Mutations in an antibody Fv designed against Cas2

The target is CRISPR-associated protein Cas2 from Rhizobiaceae: MPPFILTFELVKKESAPLYRPLFRDLMRHGAHKYQLSCWLVNVANTAAEVHDYYQRFLLENDRLMVSELTHNHKHERYHKDTDSWIEANPPFR

The starting Fv, with heavy (HC) and light (LC) chains each numbered sequentially, is: VH: QVQLQQPGAELVKPGASVKLSCKASGYTFTSSAMHWVKQRPGRGLEWIGRIYPEEGIIAYNEKFKSKATLTVDKPSSTAYMALSSLTSADSAVYYCARDQRGKDVNFDYWGQGTTLTVSS VL: QAVVTQESALTTSPGETVTLTCRSSTGAVADGYYANWVQEKPDHLFTGLIGGNNKRIPGVPARFSGSLIGDKAALTITGGQTEDEAIYFCALVGLQHTVFGGGTKLTVL

In silico complex, binder last:
């Protein structure tokens, strides 16, 4: 099951009620917020499917990019819960 | 013309394993996904899982994760489902169904089903 | 783990419009699912009708339409015909999981 990086730019504040379904769904899939507007999610899909699925929760002018996290990545070690999440949800390739 | 060919019946003994086949024709096998579905009388349909033949990505219903194993053989355009440790609860009709992998089109073509009988 | 509920049976007449519904135990269908509709005829003959909530699969008669109504998915048969007597399943497709409803037996008298 490949992990994915989701990054978005929302035209309204994240606290706006219209985004509640987005964050509820990310939490339901065990996604991990590792930076502002940056999440990791581990699901049995392609990046295109993950993008098209989460786009349903967004406004027309919101931006979303989805990319597969591969073994060829690097992050800062002081994000301990991020390291634990990636260890539990390792790259598919 | 899209066709999904499944054997009509399989008879196996409890505790054994079986590998059910679904031979696809009339489309590019690797551009679509294949789903597997269980039907028992009075129990409706249960989704077992889905495989993407090109990427090898598999999703399972948690209920079937220790029962079913999905594989493909790309050269023969054939999807397989192996069922292990068979019991009478596994007696059912099993279907393969195509998913064209757009946001809009799932389950457009179905095989005619394999009737699995688990009997002493 | 979602439970998908459909009417167990409905009766209609030729030429009438009938609507079948599909509900998720976890909330609105739009909150995480795409609805799909499948027809079962004797003898285990399954054909797809609707995908992605409202997209008719090529070759499906125009009298079949899909929609979301409130929290439910709906299949509407406008001007039903005797050959539409069948069992209709909805499937709610999430990101990595699919759940089938129990099916609606449609009788056309």
């Amino acid at each position: 099951m490949p992990p994915f990086i989701l990054t978005f730019e929302l035209v309204k504040k994240e606290s706006a009620p219209l985004y509640r379904p987005l964050f509820r769904d990310l939490m339901r899939h065990g996604a991990h917020k590792y930076q502002l507007s940056c999440w990791l999610v581990n699901v049995a899909n392609t990046a295109a499917e993950v993008h098209d699925y989460y786009q349903r929760f967004l406004l027309e002018n919101d931006r979303l990019m989805v990319s597969e996290l591969t073994h060829n990545h690097k992050h800062e070690r002081y994000h301990k819960d991020t390291d634990s999440w990636i260890e539990a949800n390792p790259p598919f390739r | 013309q899209v066709q999904l060919q499944q054997p009509g019946a399989e008879l196996v003994k409890p505790g054994a394993s079986v590998k059910l086949s679904c031979k696809a024709s009339g489309y590019t096998f690797t551009s679509s996904a294949m789903h597997w579905v269980k039907q028992r009388p009075g129990r409706g349909l249960e989704w077992i899982g889905r495989i993407y033949p090109e990427e090898g990505i598999i999703a399972y219903n948690e209920k079937f994760k220790s029962k079913a194993t999905l594989t493909v053989d790309k050269p023969s355009s054939t999807a397989y489902m192996a069922l292990s440790s068979l019991t009478s609860a596994d007696s059912a009709v099993y279907y393969c169904a195509r998913d064209q992998r757009g946001k809009d089109v799932n389950f457009d073509y179905w095989g005619q089903g394999t009737t699995l009988t688990v009997s002493s | 783990q979602a439970v998908v509920t459909q009417e167990s049976a409905l009766t209609t007449s030729p030429g009438e419009t009938v609507t079948l519904t599909c509900r998720s135990s976890t909330g609105a269908v739009a909150d995480g699912y795409y609805a799909n509709w499948v027809q079962e005829k004797p003898d285990h003959l399954f054909t797809g009708l609707i995908g992605g909530n409202n997209k008719r699969i090529p070759g499906v008669p125009a009298r079949f339409s899909g929609s979301l109504i409130g929290d439910k998915a709906a299949l509407t048969i406008t001007g039903g015909q005797t050959e539409d007597e069948a069992i209709y399943f909805c499937a709610l497709v999430g990101l990595q999981h699919t759940v089938f409803g129990g099916g609606t037996k449609l009788t056309v008298l």

Every structure and every gain, loss or tie described here is computed rather than measured.

The first candidate carries LC Leu95→Gly in CDR-L3. The leucine lies against Cas2 His29, Val43, Asn45, Tyr53 and Tyr54, and its backbone hydrogen-bonds to Asn45. The candidate scores far below the starting design, which remains the template, the best design so far. No reliable complex is predicted, probably because glycine leaves this largely hydrophobic patch unfilled.

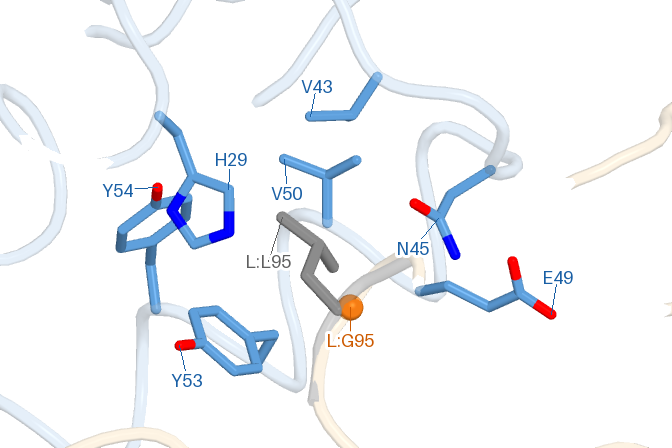
LC Leu95→Gly is overlaid on the template pose near Cas2 His29, Val43, Tyr53 and Tyr54, with the old residue gray, the new orange and the target blue. The close-ups each come from a single predicted structure, whose polar contacts are dashed; some don't hold up in repeat predictions, and the text doesn't count them.

LC Gly32→Pro alters a CDR-L1 residue that grazes Cas2 Asp25, Arg28, Tyr53 and Arg56. It comes out far behind in the prediction, with no dependable placement on the target. Proline may crowd the site or forbid a backbone shape that glycine allows.

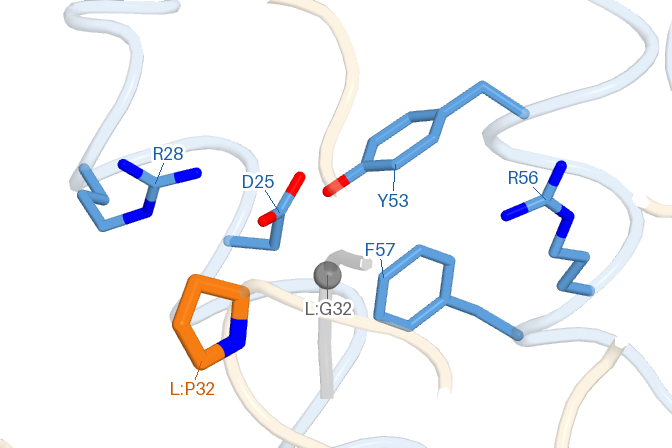
LC Gly32→Pro is shown with Cas2 Asp25, Arg28, Tyr53, Arg56 and Phe57.

LC Tyr34→Gln replaces a ring that rests on Cas2 Arg56. This candidate scores above the template and takes its place. Glutamine still meets Arg56, and HC Lys103 gains contact with Cas2 Asp52, while the backbones of LC Ala30 and LC Tyr33 lose their hydrogen bonds to Arg56. The slimmer, flexible side chain may let the Fv settle more favorably along this helix.

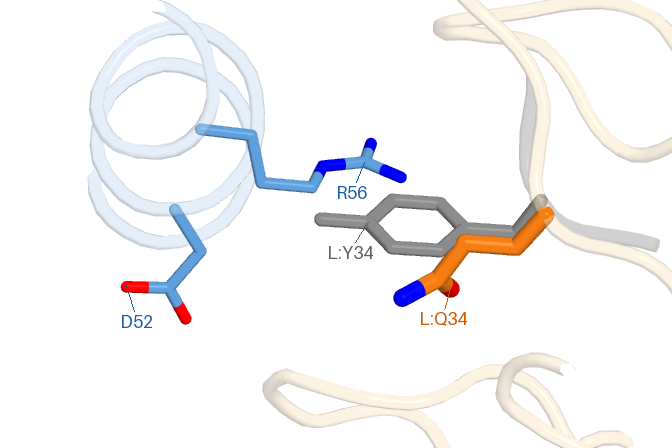
LC Tyr34→Gln appears beside Cas2 Asp52 and Arg56.

LC Tyr33→Thr changes the neighboring tyrosine, which only brushes Cas2 Arg56. The result falls far below the template, and the pose becomes uncertain. So faint a contact does not explain the loss; the ring may instead support its own loop.

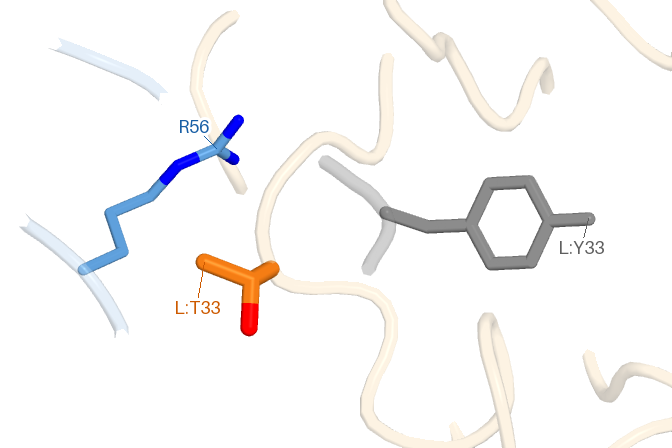
LC Tyr33→Thr is overlaid on the template pose beside Cas2 Arg56.

In CDR-H2, HC Ile57→Ala shortens a side chain seated on Cas2 Ala44, Asn45 and Phe92. The prediction puts it far behind and yields no convincing complex. Alanine is probably too small to cover these loop residues.

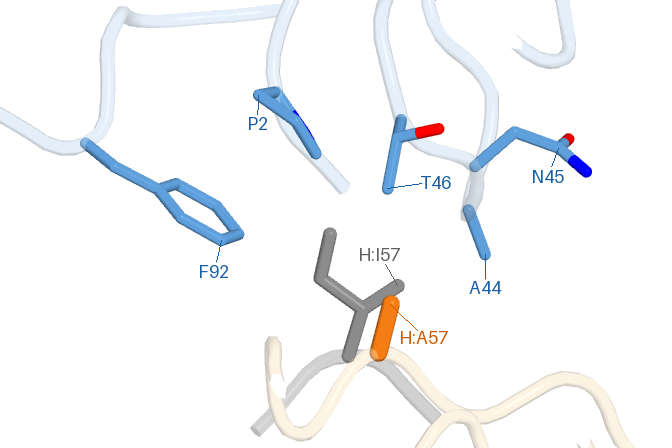
HC Ile57→Ala is shown with Cas2 Ala44, Asn45, Thr46 and Phe92.

HC Ile57→Thr replaces the same isoleucine, again facing Cas2 Ala44, Asn45 and Phe92. It too scores far below the template, without a settled pose. Threonine keeps the β-branch but is smaller and more polar, suggesting that the site needs nonpolar bulk.

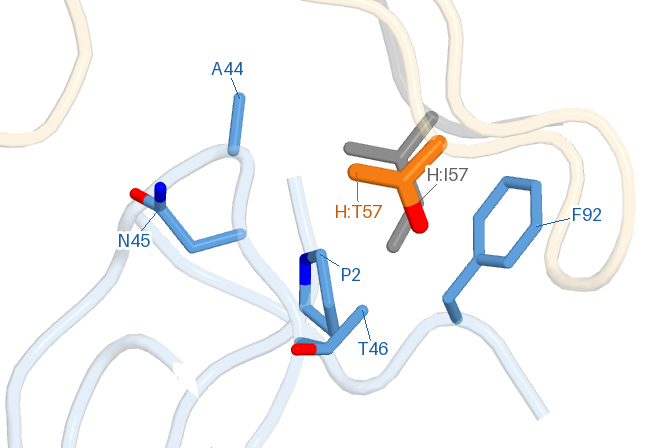
HC Ile57→Thr is shown with Cas2 Ala44, Asn45, Thr46 and Phe92.

HC Ile58→Leu affects a residue in marginal contact with Cas2 Ala44. The candidate comes out about level, and the template is kept. Leucine makes the same slight contact, consistent with a conservative exchange at the edge of the interface.

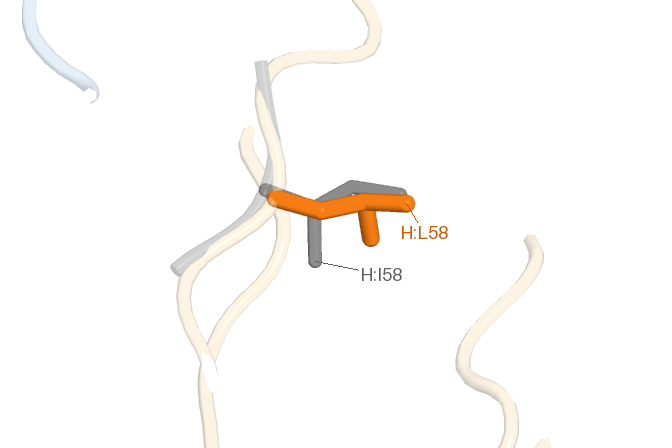
HC Ile58→Leu is shown with no Cas2 residue close enough to draw.

HC Glu55→Phe puts an aromatic ring where glutamate leans on Cas2 Thr46. It lands far behind in the prediction, and no trustworthy pose emerges. The rigid, nonpolar ring may fit poorly here, or the lost charge may matter.

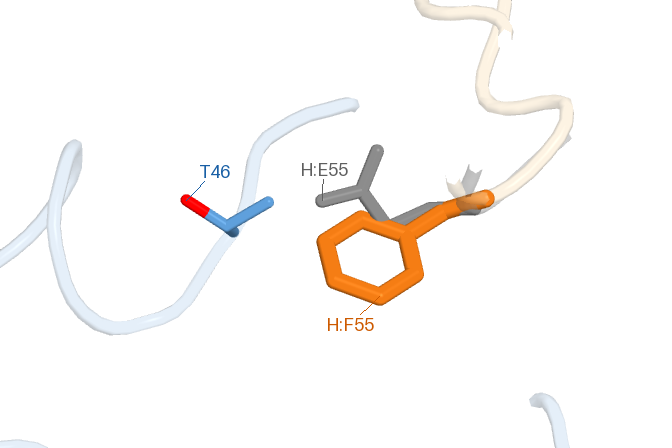
HC Glu55→Phe is overlaid on the template pose beside Cas2 Thr46.

HC Gly102→His adds a side chain at a CDR-H3 position with no consistent target contact. This candidate scores far below the template and cannot be placed reliably. Contacts offer no explanation, although the loop may need glycine's small size or flexibility.

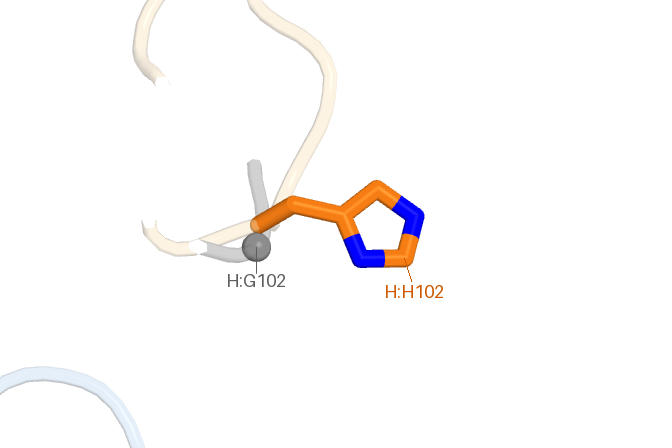
HC Gly102→His is overlaid on the template pose, with no Cas2 residue near enough to draw.

LC Gly32→Leu returns to the CDR-L1 glycine, which in the current template lightly touches Cas2 Tyr53 and Phe57. The mutation comes out behind. The Fv adopts a different pose, with the new leucine against Cas2 His29, Val43, Asn45, Val50, Tyr53 and Tyr54. This is essentially the patch that LC Leu95 occupies in the template, so a second leucine may compete for it and draw the Fv into a poorer arrangement.

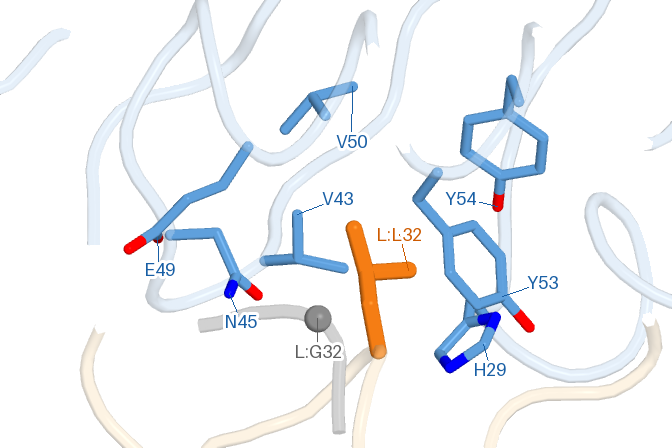
LC Gly32→Leu is shown near Cas2 His29, Val43, Val50, Tyr53 and Tyr54, with the template overlaid on the candidate's pose.

LC Gln96→Phe replaces a residue that contacts Cas2 Val43 and hydrogen-bonds to the backbone of Ala44. The candidate scores below the template. Phenylalanine reaches Cas2 His29, Val43 and Ala44 but cannot form that hydrogen bond, and the added packing apparently fails to compensate.

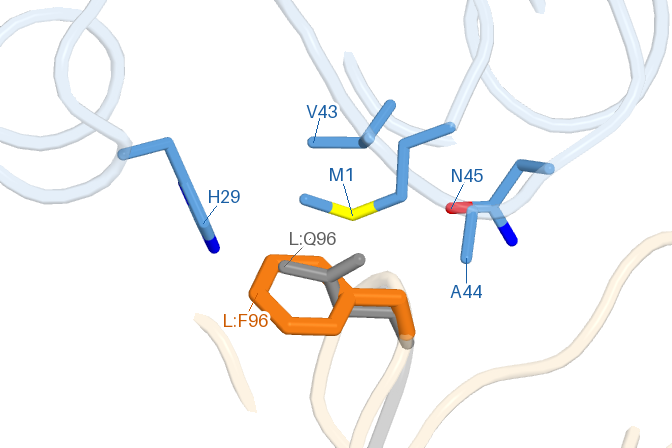
LC Gln96→Phe appears with Cas2 Met1, His29, Val43, Ala44 and Asn45.

In CDR-H1, HC Ala33→Arg lengthens a residue that has no stable contact with Cas2. It comes out ahead in the prediction and joins LC Gln34 in the template. The arginine forms a salt bridge with Cas2 Glu49, while HC Arg101 loses its own bridge to that residue. Position 33 may present a positive charge to the carboxylate with better geometry.

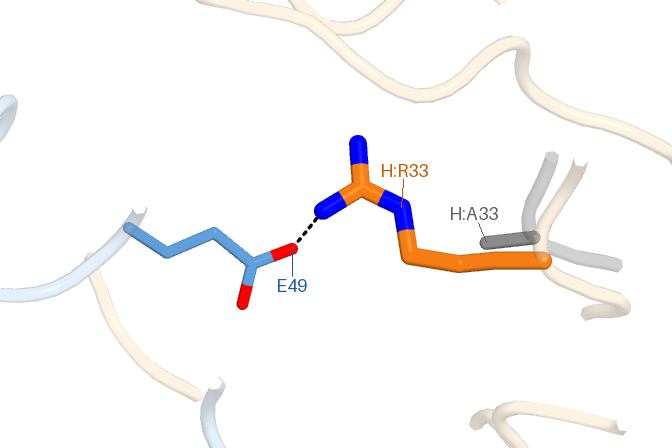
HC Ala33→Arg is shown with Cas2 Glu49.

LC Leu95→Val trims the side chain lodged among Cas2 His29, Val43, Asn45, Tyr53 and Tyr54. The candidate drops far below the template, with no credible complex. Hydrophobicity alone seems insufficient, since valine lacks leucine's reach and branches closer to the backbone.

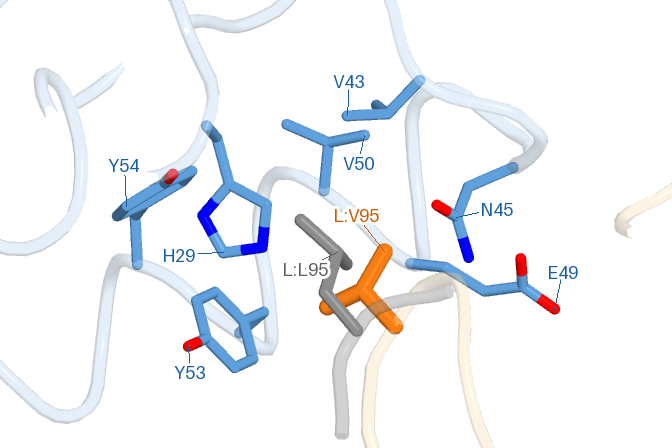
LC Leu95→Val is overlaid on the template pose near Cas2 His29, Val43, Tyr53 and Tyr54.

HC Gly56→Asn changes a residue that skims Cas2 Phe92. The prediction is roughly a tie, and the mutation is not carried forward. Asparagine touches Phe92 just as lightly, so the position appears to have room for it without benefiting.

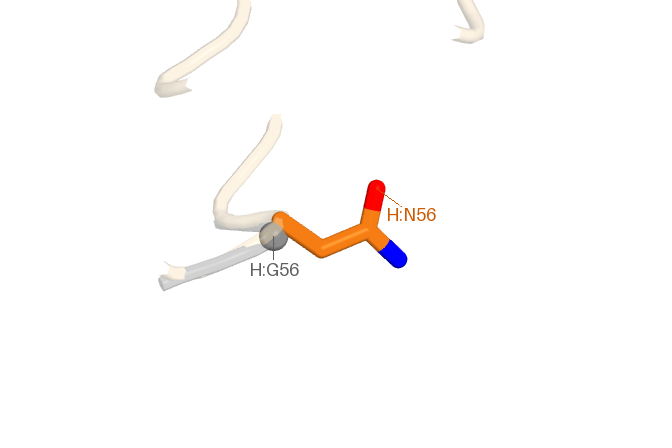
HC Gly56→Asn is shown with no Cas2 residue close enough to draw.

LC Leu95→Ser puts a small polar residue where leucine meets Cas2 His29, Val43, Asn45, Tyr53 and Tyr54. It comes out far behind, and its placement is unresolved. Glycine, valine and serine could all in principle keep the backbone hydrogen bond to Asn45, so their shared outcome points to the leucine side chain.

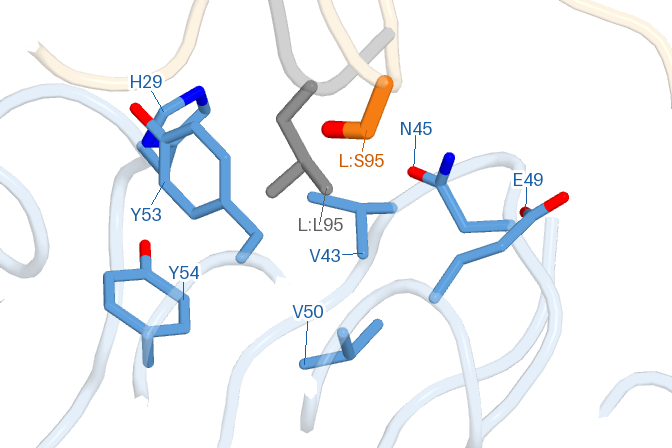
LC Leu95→Ser is overlaid on the template pose near Cas2 His29, Val43, Tyr53 and Tyr54.

HC Tyr52→Asn replaces a CDR-H2 tyrosine that hydrogen-bonds to Cas2 Asn45 and Glu49 and presses against Thr46 and Glu49. The candidate scores above the template and replaces it. Asparagine keeps only the hydrogen bond to Glu49, while HC Arg33 now also packs against that glutamate. Removing the ring may give the arginine room, so the benefit could depend on that earlier mutation.

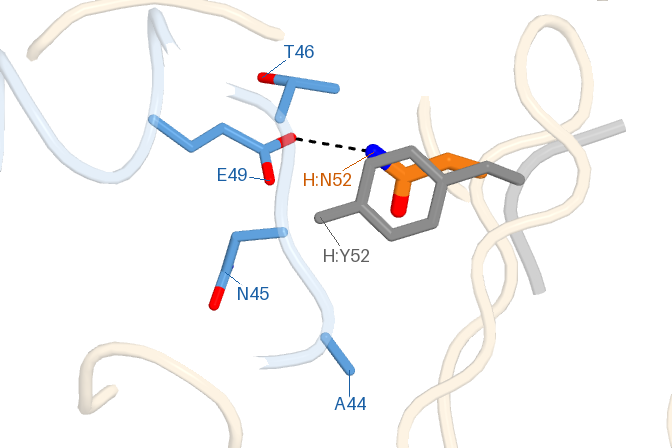
HC Tyr52→Asn appears with Cas2 Ala44, Asn45, Thr46 and Glu49.

The best design, HC Ala33→Arg/HC Tyr52→Asn/LC Tyr34→Gln, comes out far ahead of the start and has a confidently predicted interface: VH: QVQLQQPGAELVKPGASVKLSCKASGYTFTSSRMHWVKQRPGRGLEWIGRINPEEGIIAYNEKFKSKATLTVDKPSSTAYMALSSLTSADSAVYYCARDQRGKDVNFDYWGQGTTLTVSS VL: QAVVTQESALTTSPGETVTLTCRSSTGAVADGYQANWVQEKPDHLFTGLIGGNNKRIPGVPARFSGSLIGDKAALTITGGQTEDEAIYFCALVGLQHTVFGGGTKLTVL

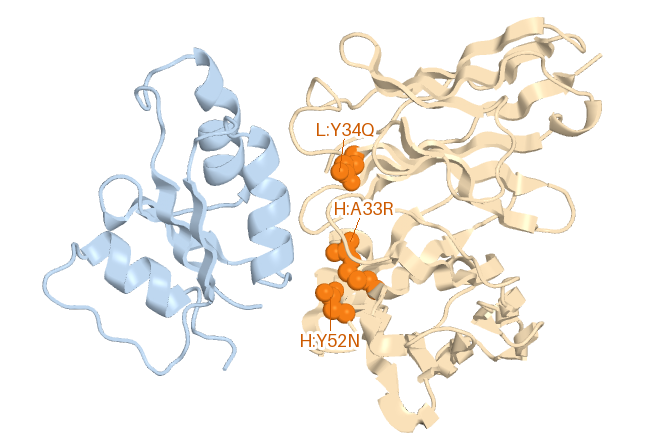
The final complex shows Cas2 in pale blue and the Fv in pale orange, with the mutated side chains as orange spheres.

Against this target, the predictions favor leucine at LC 95, filling the patch formed by Cas2 His29, Val43, Asn45, Tyr53 and Tyr54, and the nonpolar bulk of HC Ile57 over the Cas2 loop from Ala44 to Thr46. Around these they favor polar partners: HC Arg33 and the compact HC Asn52 for Cas2 Glu49, LC Gln34 for Cas2 Arg56, HC Glu55 beside Cas2 Thr46, and LC Gln96 for the backbone of Cas2 Ala44. The modelled interface also includes hydrogen bonds from HC Arg50 to that backbone and from HC Lys103 to Cas2 Gln55, plus a salt bridge between LC Asp31 and Cas2 Arg24, although no candidate tests these positions.

The predictions disfavor smaller residues at LC 95 or HC 57 and phenylalanine at HC 55 or LC 96. They also favor keeping LC Gly32, LC Tyr33 and HC Gly102, where the substitutions tried are costly even though the original residues make little or no contact with Cas2.